# Tuning a nanobody against a Panagrolaimus BTB domain-containing protein

The target is a BTB domain-containing protein from Panagrolaimus.

Target sequence: MGSGMKEAVENRIYIDDFTFEAVKLVIEYLYERNIRNKINEENAYELLHFADKYDVRGLKHVLQDVLMQKITVPNVCMFANMSITSNAHELRECCICFLLKCVGKSVIADVQALDDEISCEVGRRSLL

Starting nanobody, numbered sequentially rather than by an antibody scheme: QVQLVESGGGSAQPGGSLRLSCAVSGSGFILYAAGWFRQAPGKQRELVARISGFDGSKNYADSVKGRFTISRDNGWNTVYLQSNSLKPEDSAVYYCNVKAYSSRGPEKYDYWGQGTQVTVSS

Here is the predicted structure of the unmutated complex.
Amino acid sequence: MGSGMKEAVENRIYIDDFTFEAVKLVIEYLYERNIRNKINEENAYELLHFADKYDVRGLKHVLQDVLMQKITVPNVCMFANMSITSNAHELRECCICFLLKCVGKSVIADVQALDDEISCEVGRRSLL
Amino acid sequence: QVQLVESGGGSAQPGGSLRLSCAVSGSGFILYAAGWFRQAPGKQRELVARISGFDGSKNYADSVKGRFTISRDNGWNTVYLQSNSLKPEDSAVYYCNVKAYSSRGPEKYDYWGQGTQVTVSS
Repeated sequence: MGSGMKEAVENRIYIDDFTFEAVKLVIEYLYERNIRNKINEENAYELLHFADKYDVRGLKHVLQDVLMQKITVPNVCMFANMSITSNAHELRECCICFLLKCVGKSVIADVQALDDEISCEVGRRSLL
Repeated sequence: QVQLVESGGGSAQPGGSLRLSCAVSGSGFILYAAGWFRQAPGKQRELVARISGFDGSKNYADSVKGRFTISRDNGWNTVYLQSNSLKPEDSAVYYCNVKAYSSRGPEKYDYWGQGTQVTVSS
């Protein structure tokens, strides 16, 4: 996504399915501003979806890096589920590895809501 | 679809305590935050307390800091508000709120309970 993407995002003519706050952060990223400390529970999933939809690979990497550093027992299932729908492969792997370390050692929040793909992969890897 | 059922409201004396509970049920969503709001007669609804699903961080209105504590159980089945050192100005209808993503994408939803009355005697 070169200069045409920056112009489209700034004009918001072609970005109907995203909030103003999300688009603003994407613009800040495209103009090489550090957005890491602005990523939170209100915007992360939407930004991941944006980065996947428009193939903004640098943004997708930054978002995954921030989220991977924040993985905890209370949030790992939420982050894992976000990773599936956003095709966030780095985050997905990190969540799976975290879940594997928790098996038999920690009570995992929201495990009943965990995406079946992730559950199956954790199960498969636990047998290796 | 999410359903919210508040309980624990009622009458209290000044300096007393109440524990509000919000039972959360439903499926097909990813909960990422919860909060308690309140509305006194003739006033706008105001945020009382909020808890993040990301890191468990909590935010409080200045008027309740040090007196109220928000919490949740694992799995977001119940969200609590422990309300201590109650004052007459805390009298209001208290509403539970949860914030969710769609399980299929980044679409956001707000869900609200019907409210529970808290009345602190003057």

All structures and binding effects described here are computed, not measured.

## 1. What do Tyr32Ser, Lys99Gln, Pro106Gly and Lys108Tyr do together?

The mutant ranks far lower than the starting nanobody, which remains the working design. No reliable complex emerges, so only the old contacts offer clues. The binder's Tyr32 hydrogen-bonded to the target's Glu42, Lys108 formed a salt bridge with it, and Lys99 grazed it. Replacing them all, along with Pro106 against the target's Tyr45, probably strips away too much support.

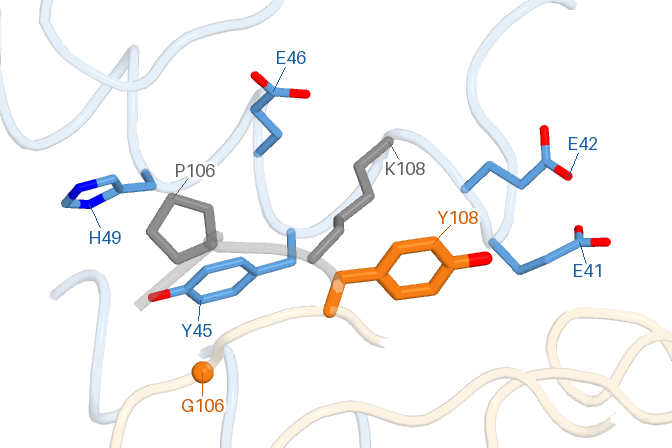
Lys108Tyr and Pro106Gly near Glu42, Tyr45 and His49, with old side chains gray, new ones orange and target residues blue. Each close-up shows one of several predicted models, with close polar atoms joined by dashes; the text follows the consensus of the predictions, so the two can differ.

## 2. How does the nanobody take Gly53Ser and Pro106Met?

Predicted binding is stronger, and this becomes the working design. In CDR2, Ser53 makes a backbone hydrogen bond to the target's Asn75, which glycine only brushed. In CDR3, Met106 covers the same target residues as proline did: Tyr45, Glu46 and His49. The binder's Leu31 also gains a backbone hydrogen bond to the target's Asp110. Either substitution could be responsible.

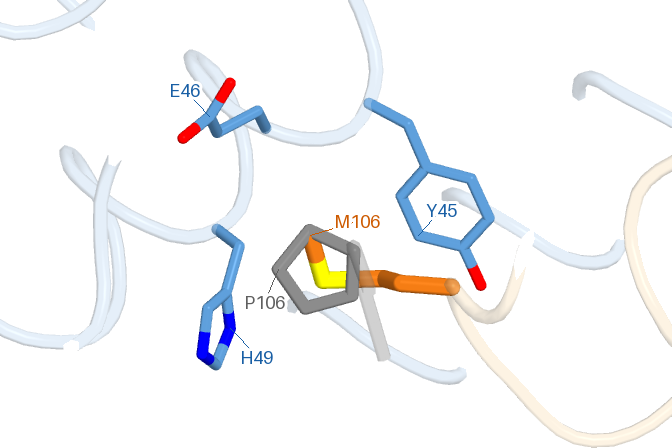
Pro106Met beside the target's Tyr45, Glu46 and His49.

## 3. What follows from Ile30Leu, Leu31Ile, Lys58Thr and Glu107Arg?

This mutant comes out ahead in the prediction, and all four substitutions carry forward. Leu30 in CDR1 keeps the target's Met78, Asn81 and Ala113, while trading Asp110 for Cys77. Leucine branches farther from the backbone than isoleucine, which may suit this largely nonpolar patch. Ile31 preserves the backbone bond to Asp110. Binder positions 58 and 107 make no lasting contact, though the credit cannot be divided.

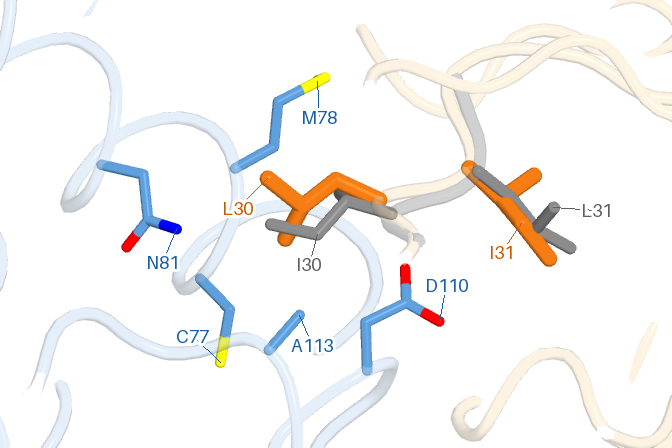
Ile30Leu and Leu31Ile with the target's Cys77, Met78, Asn81, Asp110 and Ala113.

## 4. What if Leu30Ile and Met106Pro restore two original residues?

The result is a much poorer predicted binder than the working design. Ile30 loses the target's Cys77, Pro106 loses its Glu46, and the binder's Ile31 no longer hydrogen-bonds to Asp110. New contacts elsewhere apparently cannot compensate. At least one of Leu30 and Met106 seems to matter.

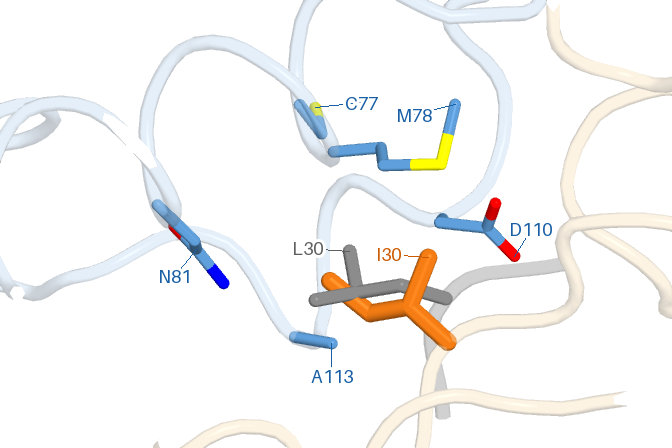
Leu30Ile near the target's Cys77, Met78 and Asn81.

## 5. Where do Phe29Ile, Ser52Asp, Ser53Leu and Met106Pro lead?

The mutant ranks lower and is set aside. Asp52 puts a negative charge beside the target's Glu41, where serine offered a hydrogen bond, so repulsion is a plausible cost. Ile29 only skims the target's Asp110, and Pro106 again gives up Glu46. Leu53 retains the backbone bond to Asn75, so that bond does not require serine.

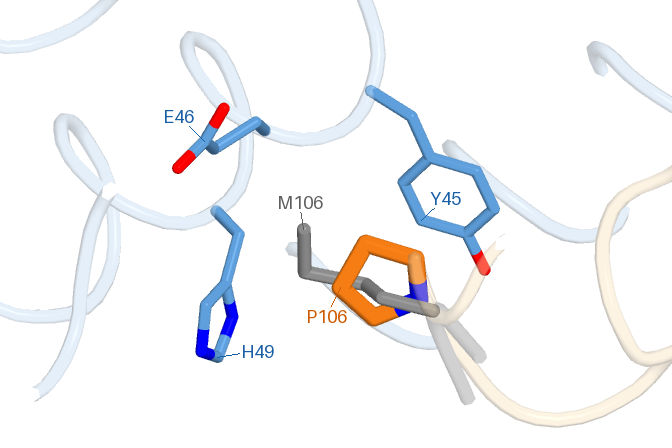
Met106Pro beside the target's Tyr45, Glu46 and His49.

## 6. How do Phe29Leu, Leu30Ile, Phe54Thr and Met106Leu fare?

Together they are predicted to be strongly deleterious, and the complex cannot be modelled with confidence. The binder's Phe54 had nestled among the target's Asn40, Glu41, Ala44, Leu67, Lys70 and Phe79. Small, polar threonine is unlikely to fill that pocket, making it a leading suspect among the four.

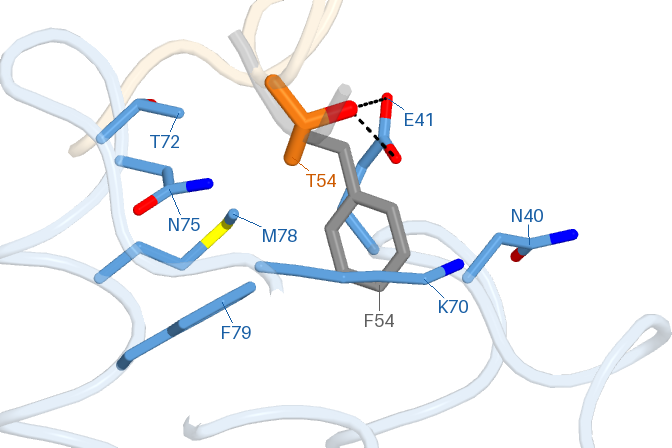
Phe54Thr with target residues including Asn40, Glu41, Lys70 and Phe79.

## 7. What does Tyr32Lys do alone?

Predicted binding is much weaker, so tyrosine stays. Its ring lay against the target's Glu41 and Met78. Lysine keeps Glu41 and adds a salt bridge to Glu42, but loses Met78, and a few contacts elsewhere fade. Even beside acidic residues, a broad aromatic surface appears to be worth more here than a complementary charge.

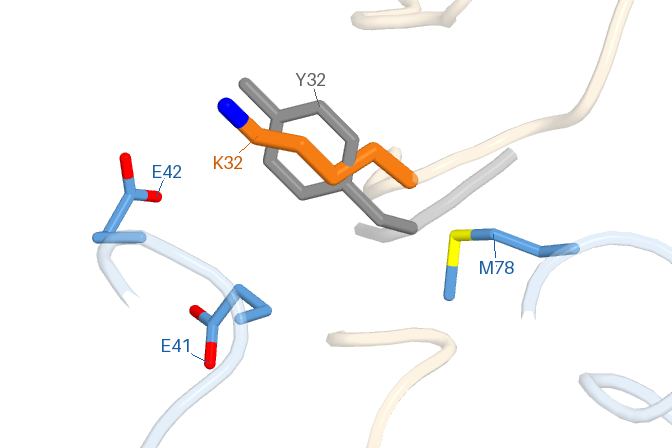
Tyr32Lys among the target's Glu41, Glu42 and Met78.

## 8. What about Ser53Ile with Lys108Arg?

This pair comes out far behind in the prediction. Arg108 reproduces lysine's hydrogen bond and salt bridge to the target's Glu42. Ile53 leans against the target's Pro74 and Asn75 but loses the backbone bond, and CDR1 loses its own bond to Asp110. The contacts point toward position 53, where branching next to the backbone may disturb the loop, though arginine is not cleared.

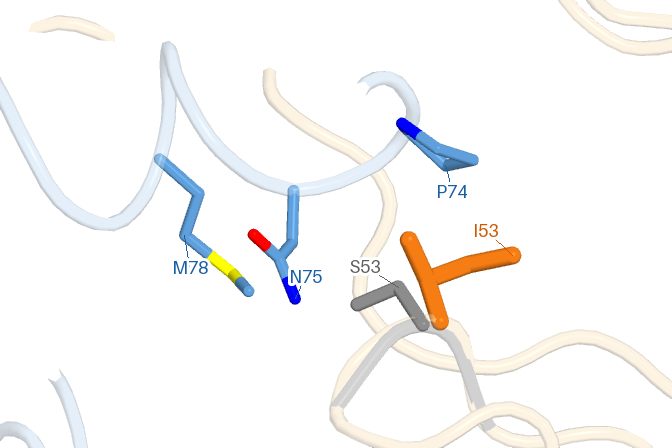
Ser53Ile near the target's Pro74, Asn75 and Met78.

## 9. What comes of Phe29Leu, Arg50Ile, Ser53Thr and Phe54Ile?

The mutant ranks far below the working design. Ile50 forfeits arginine's salt bridges to the target's Glu41 and Glu42. Thr53, branched like isoleucine, also loses the bond to Asn75. Ile54 still reaches the target's Phe79 but no longer Ala44, Leu67 or Lys70, and Leu29 makes only glancing contact. Charge pairing and pocket filling suffer together, and both probably contribute.

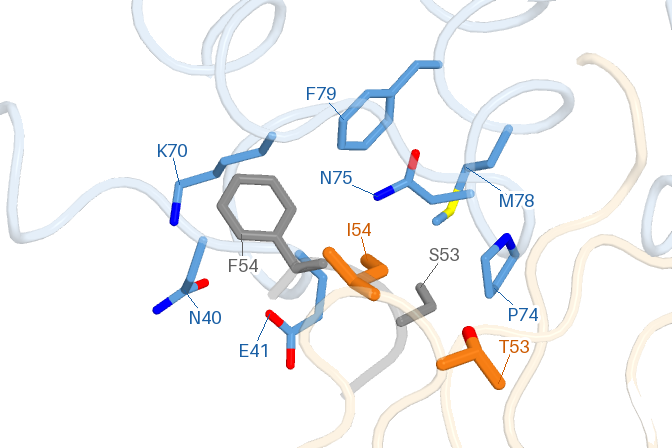
Phe54Ile and Ser53Thr near the target's Glu41, Lys70, Asn75 and Phe79.

## 10. How do Ser27Gly, Phe29His, Ser53Arg and Lys108Gln play out?

They yield a much poorer predicted binder, and the nanobody shifts on the target. Arg53 forms a salt bridge with the target's Asp110, but the backbone bonds from binder positions 53 and 31 disappear. Gly27 and His29 lose touch with the target, while neutral Gln108 keeps a hydrogen bond to Glu42 without the salt bridge. The new charge pair seems a poor exchange.

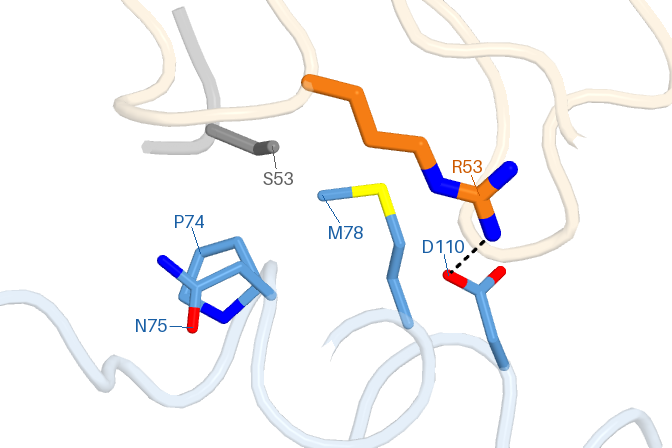
Ser53Arg with the target's Pro74, Asn75, Met78 and Asp110.

## 11. What is the effect of Ala34Met?

It is predicted to be beneficial and joins the working design. Neither side chain at this CDR1 position holds a contact with the target, and the binder even sheds contacts elsewhere, so the interface does not explain the gain. Methionine might improve packing within the nanobody. In the updated model, the binder's Met106 lies against the target's Tyr45 and Met82.

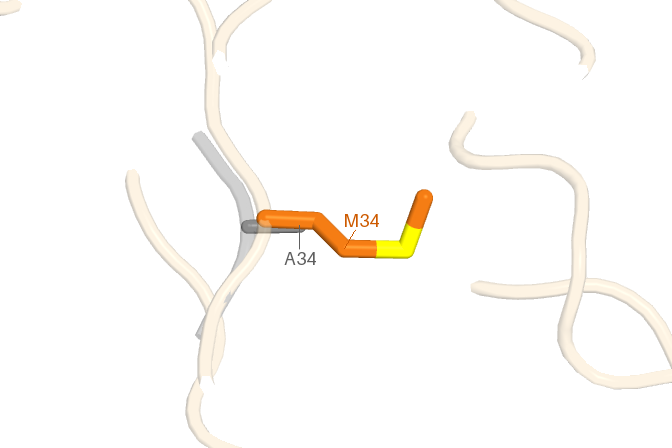
Ala34Met, with no target residue close enough to draw.

## 12. What happens with Phe29Met, Ile31Ala, Met106Phe and Lys108Ala?

Predicted binding is far weaker than the new working design's. Ala108 abandons both the salt bridge and the hydrogen bond to the target's Glu42, a likely cost. Phe106 keeps the target's Tyr45 but swaps Met82 for His49. CDR1 changes less: Ala31 still makes the backbone bond to Asp110, and position 29 remains peripheral.

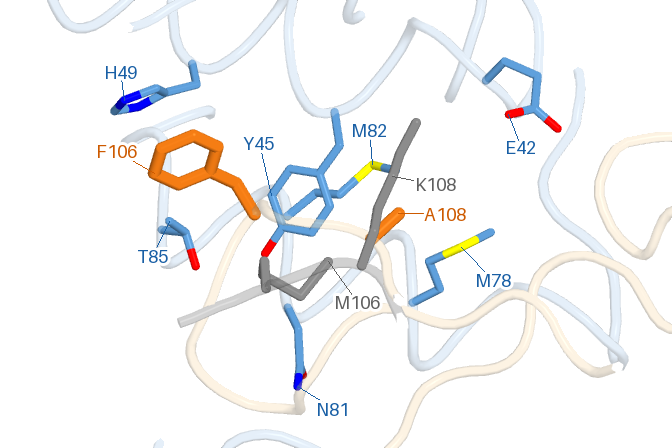
Met106Phe and Lys108Ala near the target's Glu42, Tyr45, His49 and Met82.

## 13. Where do Ile31Val, Tyr32Arg, Phe54Leu and Asp55Ser leave the design?

The mutant ranks far lower, with no trustworthy placement on the target. Removing the binder's Asp55 should relieve repulsion from the target's Glu41, but any benefit is hidden. The aromatic rings at binder positions 32 and 54 both vanish, and earlier mutants lacking either also did poorly.

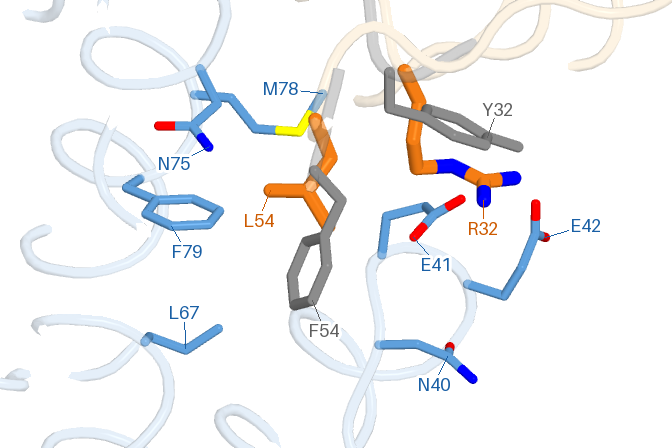
Phe54Leu and Tyr32Arg near the target's Glu41, Leu67, Met78 and Phe79.

## 14. How does the binder respond to Gly28Ser, Leu30Ile, Ile31Pro and Met106Pro?

It comes out far behind in the prediction. Pro31 loses the bond to the target's Asp110, consistent with proline having no backbone amide hydrogen to donate. Ile30 again misses the target's Cys77, Pro106 leaves Met82, and Ser28 finds no partner. The binder's Ser53 also releases Asn75, so the damage seems to span all three loops.

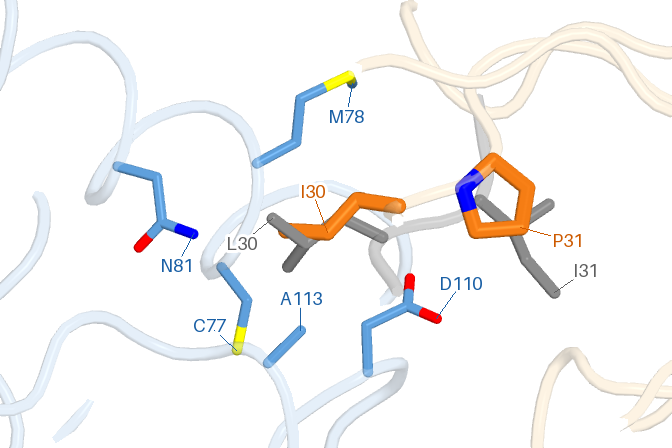
Leu30Ile and Ile31Pro beside the target's Cys77, Met78 and Asp110.

## 15. What does Phe29Thr change?

The substitution is predicted to be roughly neutral, and the working design keeps phenylalanine. Both side chains merely brush the target's Asp110 and Ala113. Exchanging a large ring for a small polar group with so little effect suggests that this position contributes little here.

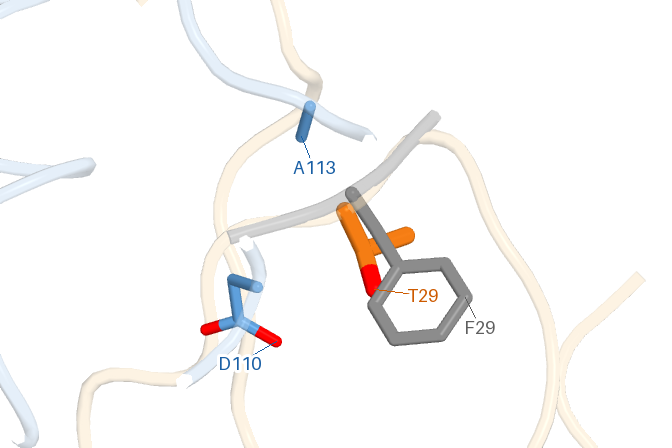
Phe29Thr near the target's Asp110 and Ala113.

## 16. What do Leu30Tyr and Tyr101Ser do as a pair?

They are predicted to be highly deleterious, leaving the binding geometry uncertain. Tyrosine may be too bulky for Leu30's place by the target's Cys77. In CDR3, serine cannot match the surface that Tyr101 spread over the target's Tyr45, Met78 and Met82. Either change could account for the drop.

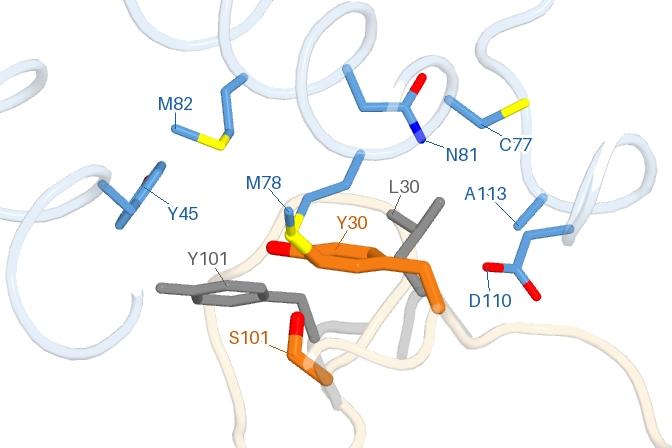
Leu30Tyr and Tyr101Ser with the target's Tyr45, Cys77, Met78 and Met82.

## What does this target want from a binder?

The best design is mutant 11, a far better predicted binder than the start, with a confidently modelled interface. It carries Ile30Leu, Leu31Ile, Ala34Met, Gly53Ser, Lys58Thr, Pro106Met and Glu107Arg.

Final sequence: QVQLVESGGGSAQPGGSLRLSCAVSGSGFLIYAMGWFRQAPGKQRELVARISSFDGSTNYADSVKGRFTISRDNGWNTVYLQSNSLKPEDSAVYYCNVKAYSSRGMRKYDYWGQGTQVTVSS

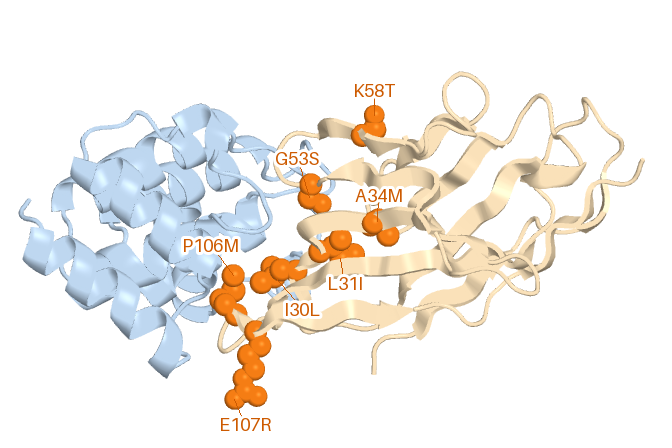
The final complex, with the target pale blue, the binder pale orange and side chains that differ from the start as orange spheres.

The predictions favor broad nonpolar coverage: binder Phe54 in the pocket lined by the target's Ala44, Leu67 and Phe79, Tyr32 against Met78, Leu30 reaching Cys77, and Tyr101 and Met106 over Tyr45 and Met82. They favor positive charge at binder positions 50 and 108, facing the target's Glu41 and Glu42. They also favor backbone hydrogen bonds from binder position 31 to Asp110 and from a small Ser53 to Asn75. Methionine helps at position 34 without direct contact, while position 29 appears tolerant.

The clearest thing to avoid is trading Tyr32 for lysine. The other warnings come from combined substitutions and are less certain: shrinking Phe54 or Tyr101, replacing Leu30, removing the positive charges, or placing proline at 31 or 106, an acid at 52, or a bulky or branched residue at 53.